# Recognition of a PC4 C-terminal domain protein by a helical minibinder

A protein surface built from both helix and sheet poses a problem of shape and chemistry together. A partner must cover nonpolar side chains of uneven size while accommodating the charges and backbone groups among them, which would otherwise interact with water. Here that surface belongs to the transcriptional coactivator p15 (PC4) C-terminal domain-containing protein of an Omnitrophica bacterium, and the partner is a 64-residue minibinder.

Target sequence: MILDENPKITDGEKLPLDKSLKVLRYRTIKKNAGLGWWSAVVLLEDHEKKQVCFYRWRKKKGDWKRDKKLPFKSSKDWLVIKEAVESFLGGLDEQE

Starting binder sequence: NEEEESEEERIAYKKYIAKKIYQLLDFIAFFIANDPGLSEEEKEKLRKKLEKKMEELKKFIESQ

Folding the sequences together gives this model.
């Protein structure tokens, strides 16, 4: 079977995550090393169960520390949540 | 009785979904607040709009 030939996914091993978590894929949303903020979406496996997590890290004393973790464990739930959030975000463009 | 149990499960699911929506909006609000490409006026305007939606959602969650 054809394995997806995505670009090398090596930065997952360097994410500031608990060592028990297996990073399958990630994408940085925004990283500002000067201001010390890093946000990413991460596909990970925890105790053999997959989830997608939004992470935000804050740089403290030279180290990236977890500031927020927001897990999504169900693609069905994500679709409901996504539609609601996109609707609210569409409202940000409306005139007051 | 079965409808009663289903109703409790339905309410619990709605609260769960609403909490996730709230948390994601809060995550986005932080991203907006720290966006160097936005003026402070733009940040404040967007913050107010987003907070209004989040407060409505919080009230829904608490009313359950």
């Amino acid at each position: 079977m054809i394995l997806d030939e995505n670009p090398k996914i090596t930065d997952g091993e360097k994410l500031p995550l608990d060592k028990s978590l297996k990073v399958l894929r990630y994408r940085t949303i925004k990283k500002n090393a000067g201001l010390g903020w890093w946000s990413a979406v991460v596909l990970l496996e925890d105790h053999e169960k997959k989830q997608v997590c939004f992470y935000r890290w804050r740089k403290k004393k030279g180290d990236w520390k977890r500031d927020k973790k927001l897990p999504f464990k169900s693609s069905k739930d994500w679709l409901v949540i996504k539609e609601a959030v996109e609707s609210f975000l569409g409202g940000l463009d409306e005139q007051e | 009785n079965e409808e009663e149990e289903s109703e409790e499960e339905r309410i619990a699911y709605k609260k769960y979904i609403a909490k996730k929506i709230y948390q994601l909006l809060d995550f986005i609000a932080f991203f907006i607040a720290n966006d160097p490409g936005l003026s402070e006026e733009e940040k404040e305007k967007l913050r107010k709009k987003l907070e209004k939606k989040m407060e409505e959602l919080k009230k829904f969650i608490e009313s359950q």

The binder's first helix lies against the target's helical residues from Asp77 to Leu89 and against neighboring strands. Its second helix meets target Phe88 and Leu92. Each mutant is made from, and compared with, the reference, meaning the best design so far. All structures and effects on binding described here come from calculation, not experiment.

## 1. Q23E

Q23E is predicted to be harmless. Binder Gln23, in the first helix, rests against target Leu70, and glutamate does the same. The two side chains are nearly identical in shape, which seems to matter more here than charge. The starting design remains the reference.

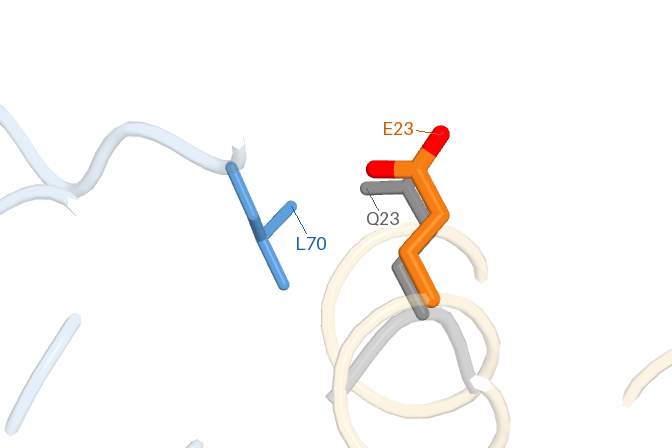
Q23E beside target Leu70, with the old side chain in gray, the new one in orange and target residues in blue. In every panel, a dashed line is a polar contact in that particular model; a bond that most other predictions lack is treated as absent in the text.

## 2. I21A

I21A is predicted to destabilize the complex. Binder Ile21 reaches from the first helix to target Ile81, Ala84 and Phe88, whereas alanine only grazes Ile81 and Val85. Binder Ile17 picks up target Val80, but binder Asp26 loses its salt bridge to target Lys68. The short methyl group probably leaves a nonpolar patch poorly covered, and Ile21 stays.

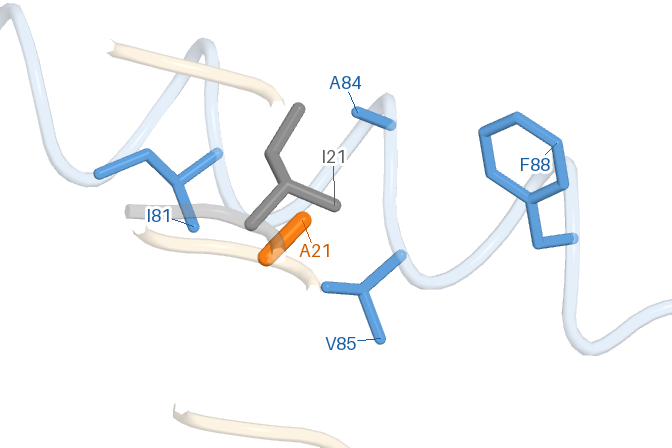
I21A with target Ile81, Ala84, Val85 and Phe88.

## 3. Y16I

The Y16I mutant underperforms in silico. Tyr16, in the binder's first helix, lies against target Asp77 and hydrogen-bonds to it. Isoleucine, shorter and without a hydroxyl, makes no lasting contact with the target. Losing this polar interaction is the likely cost, and tyrosine is retained.

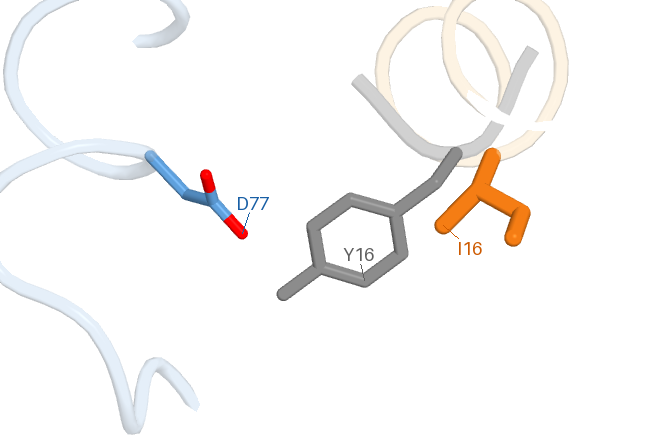
Y16I near target Asp77.

## 4. K19N

K19N is predicted to leave stability about unchanged. Although this position lies in the binder's first helix, neither lysine nor asparagine engages the target consistently, so there appears to be little to gain or lose. The substitution is not carried forward.

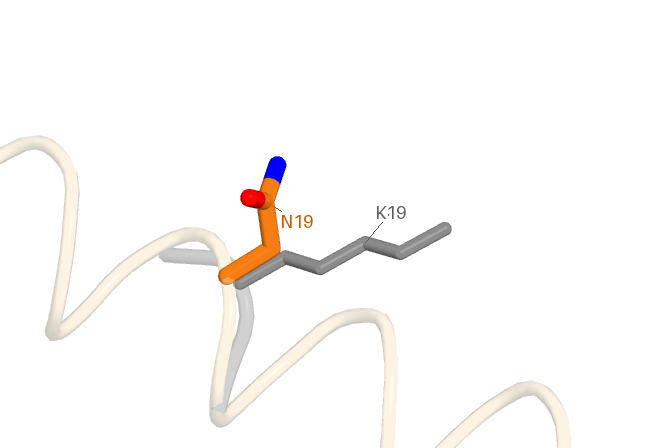
K19N on the binder, with no target residue close enough to be drawn.

## 5. L24I

L24I is predicted to be harmful. Binder Leu24, midway along the first helix, touches target Leu70, Trp78 and Val85, spanning strand and helix. Isoleucine meets only the strand residues Phe54, Leu70 and Phe72, and neighboring binder Leu25 loses target Val85. Moving the branch point toward the backbone preserves volume but apparently worsens the fit against the target helix. Leu24 stays.

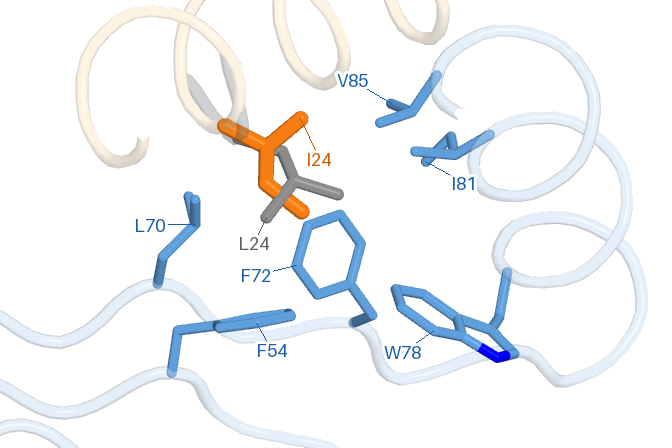
L24I among target Phe54, Leu70, Phe72, Trp78, Ile81 and Val85.

## 6. L24V

L24V performs about as well as the reference in silico. Valine gives up target Leu70 and Trp78, gains Phe72 and keeps Val85, while binder Phe31 loses target Ile29. Valine branches just as isoleucine does, so branching alone cannot explain the previous result. The smaller residue may simply settle more easily while still reaching the target helix. The reference is unchanged.

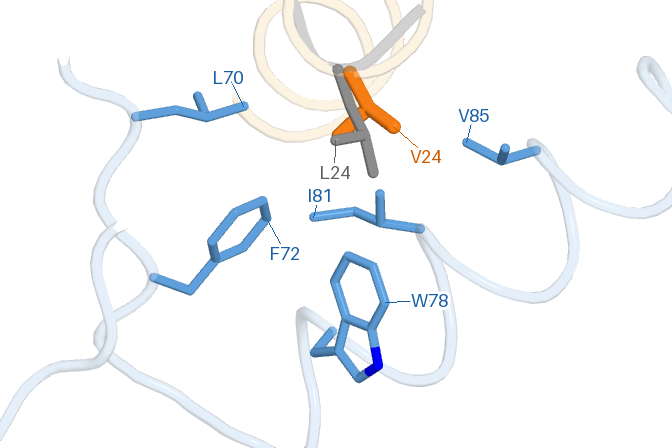
L24V among target Leu70, Phe72, Trp78, Ile81 and Val85.

## 7. K49A

The prediction for K49A is that it is harmless. Binder Lys49, in the second helix, hydrogen-bonds to the backbone of target Leu92 and Glu94. Alanine forfeits these bonds but still touches Leu92, and binder Phe31 gains target Trp37. Hydrogen bonds from a flexible lysine may be worth little where water competes for them. With no clear gain, Lys49 remains.

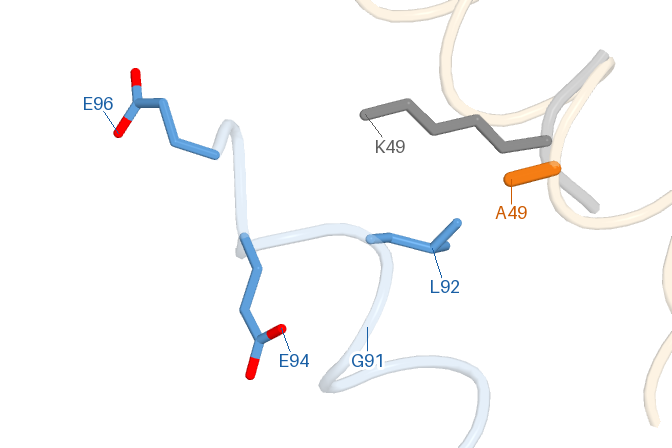
K49A near target Gly91, Leu92, Glu94 and Glu96.

## 8. I17A

I17A is predicted to destabilize the complex severely. In the reference, Ile17 of the binder's first helix sits against target Asp77 and Ile81. The mutant cannot be placed reliably on the target, so its contacts are unknown. The bulk of isoleucine plausibly helps seat this part of the helix, and it is kept.

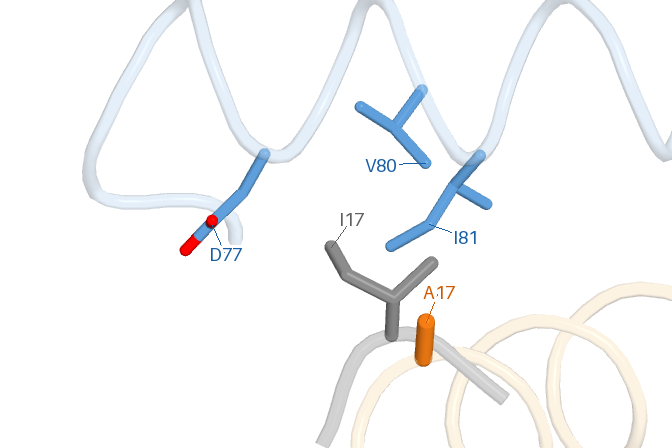
I17A with target Asp77, Val80 and Ile81.

## 9. P36E

P36E is predicted to be neutral. Pro36, in the binder's loop, only brushes target Lys30, and glutamate is similarly marginal near Lys30 and Asn32. No salt bridge forms, a reminder that nearby opposite charges need not pair. Proline stays.

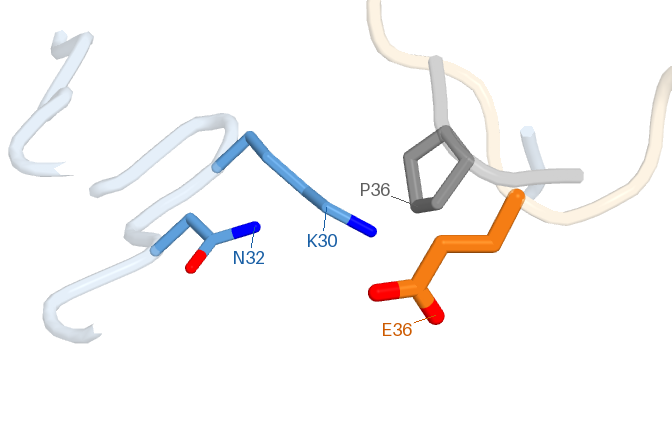
P36E near target Lys30 and Asn32.

## 10. K20Y

In silico, K20Y underperforms by a wide margin. Binder Lys20, in the first helix, lies along target Phe72 and Ile81 and hydrogen-bonds to the backbone of Pro71. No trustworthy arrangement emerges for the mutant, so any explanation is tentative. A rigid ring probably cannot replace a slender chain that passes nonpolar residues to deliver a polar tip. Lys20 is retained.

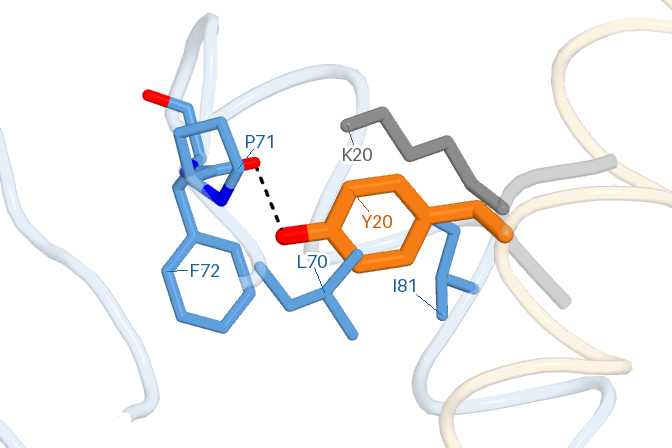
K20Y with target Leu70, Pro71, Phe72 and Ile81.

## 11. F31L

F31L is predicted to stabilize the complex. Binder Phe31, late in the first helix, contacts the target strand residues Ile29 and Lys30. Leucine keeps only Ile29, and Lys30 now forms a salt bridge with binder Asp35, although the bridge from binder Asp26 to target Lys68 is lost. Removing the ring may free Lys30 for a better-suited partner. This mutant becomes the reference.

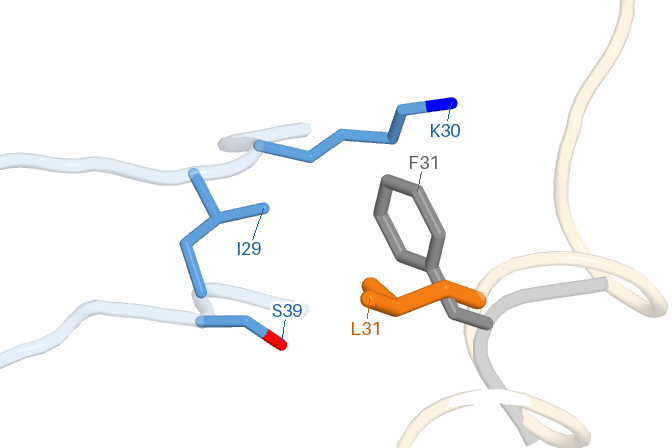
F31L with target Ile29, Lys30 and Ser39.

## 12. L50F

L50F outperforms the new reference in silico. From the binder's second helix, Leu50 scarcely reaches target Leu89, whereas phenylalanine meets Phe88, Leu89 and Leu92. Elsewhere, binder Leu24 gains target Phe72 and binder Ile21 loses target Phe88. The larger ring probably fills a nonpolar gap that leucine leaves open. The reference now carries F31L+L50F.

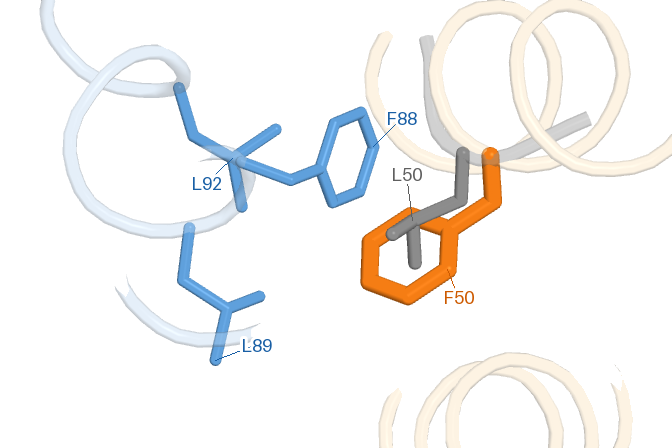
L50F with target Phe88, Leu89 and Leu92.

## 13. D35E

D35E has little predicted effect. Aspartate and glutamate at this binder loop position both form a salt bridge with target Lys30. The flexible partners presumably absorb the extra methylene group, and Asp35 is kept.

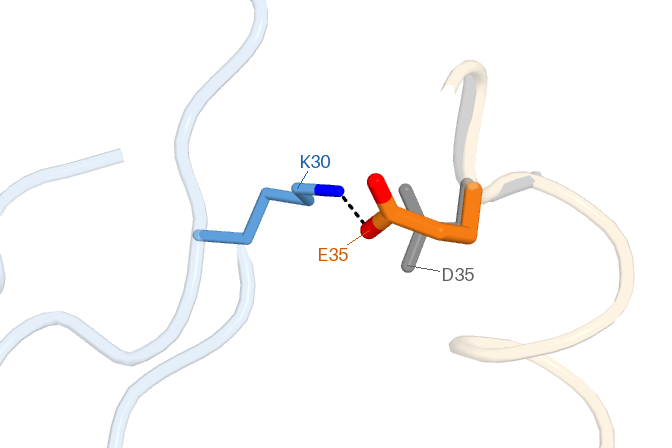
D35E beside target Lys30.

## 14. L25W

L25W is predicted to be very harmful. Binder Leu25, in the first helix, fits against target Val85 and Phe88, while tryptophan shifts to Phe88, Leu89 and Leu92. Binder Ile28 gains target Leu89, but binder Phe50 and Lys53 both lose Phe88, and binder Lys20 loses target Phe72. The indole seems to intrude on a patch that the second helix already covers. Leu25 stays.

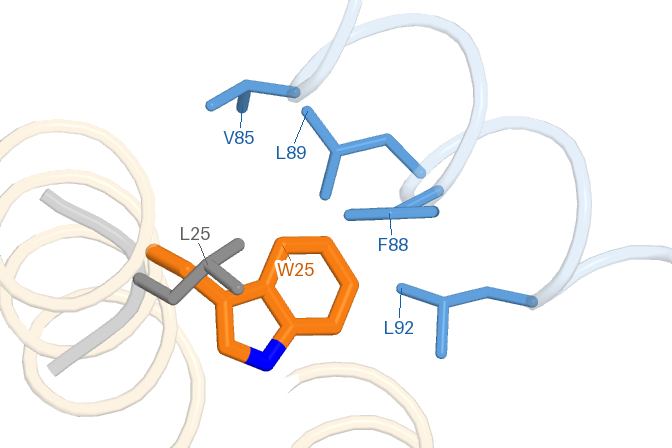
L25W with target Val85, Phe88, Leu89 and Leu92.

## 15. P36Q

P36Q roughly matches the reference in silico. Glutamine in the binder's loop exchanges proline's glancing contact with target Lys30 for equally faint ones with target Asn32 and Leu35. As with glutamate, the position appears too peripheral to matter much, and the substitution is set aside.

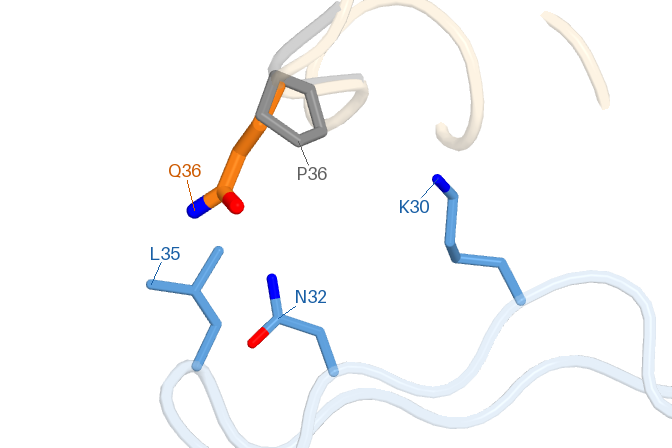
P36Q near target Lys30, Asn32 and Leu35.

## 16. L25Y

L25Y is predicted to destabilize the complex greatly. Tyrosine retains leucine's contacts with target Val85 and Phe88, so the local contacts do not explain the result. Farther away, binder Leu24 loses target Phe72, and binder Lys49 no longer rests against target Leu92. Together with L25W, this suggests that a large aromatic group here disturbs the seating of both helices. Leucine is again retained.

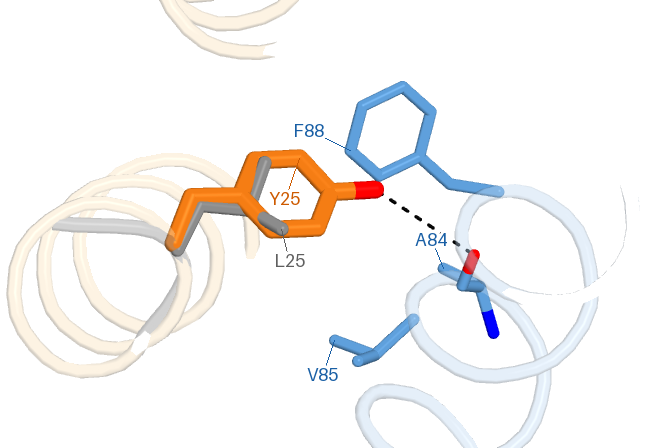
L25Y with target Ala84, Val85 and Phe88.

## 17. F27Y

F27Y is predicted to be helpful. Binder Phe27, in the first helix, faces the target's strands at Ile29, Ser39, Phe54 and Tyr55. Tyrosine keeps all but Ser39 and adds hydrogen bonds to the backbone of target Ala40 and Tyr55. Its hydroxyl can both donate and accept, and probably satisfies backbone groups that a bare ring cannot. The substitution is carried forward.

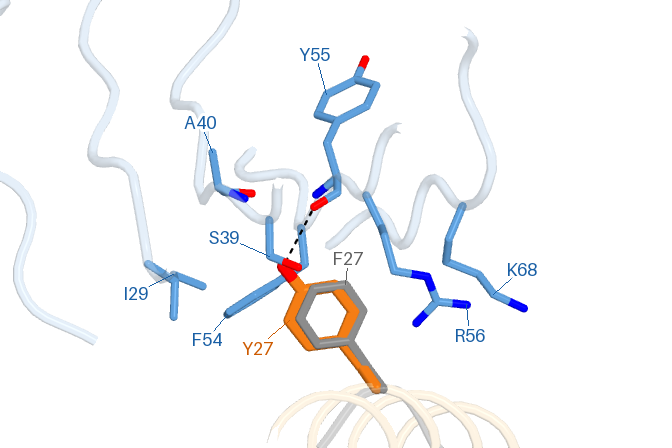
F27Y with target residues including Ile29, Ser39, Ala40, Phe54 and Tyr55.

## What the target asks of a binder

The best design is F31L+L50F+F27Y. It far outperforms the starting binder in silico, and its interface is modelled with confidence.

Final binder sequence: NEEEESEEERIAYKKYIAKKIYQLLDYIAFLIANDPGLSEEEKEKLRKKFEKKMEELKKFIESQ

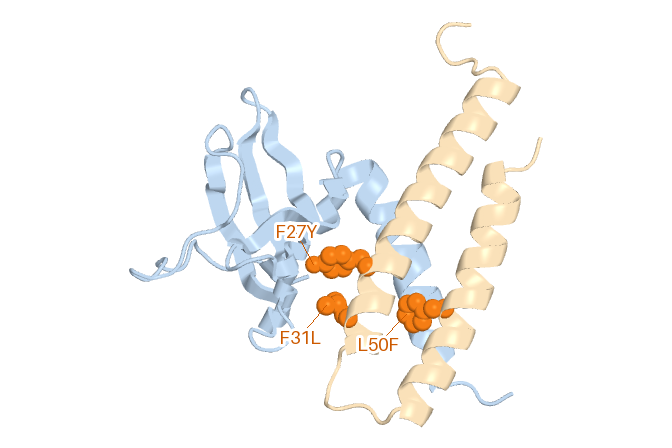
The final complex, with the target in pale blue, the binder in pale orange and the side chains changed by F31L+L50F+F27Y as orange spheres.

The predictions favor an aliphatic face on the binder's first helix, with Ile17, Ile21, Leu24 and Leu25 covering the target around Ile81, Val85 and Phe88. They also favor polar groups with the right reach: binder Tyr16 to target Asp77, binder Lys20 to the backbone of target Pro71, and binder Tyr27 to the backbone of target Ala40 and Tyr55.

The preferred size depends on position. Phenylalanine is favored at binder position 50, where it reaches target Phe88, Leu89 and Leu92, but leucine is favored at position 31, with an acidic loop residue at 35 pairing with target Lys30. Binder positions 19, 23, 36 and 49 tolerate the substitutions tried, without predicted benefit.

The calculations argue against alanine at binder position 17 or 21, isoleucine at 16 or 24 (although valine is tolerated at 24), tyrosine at 20, and large aromatic side chains at 25.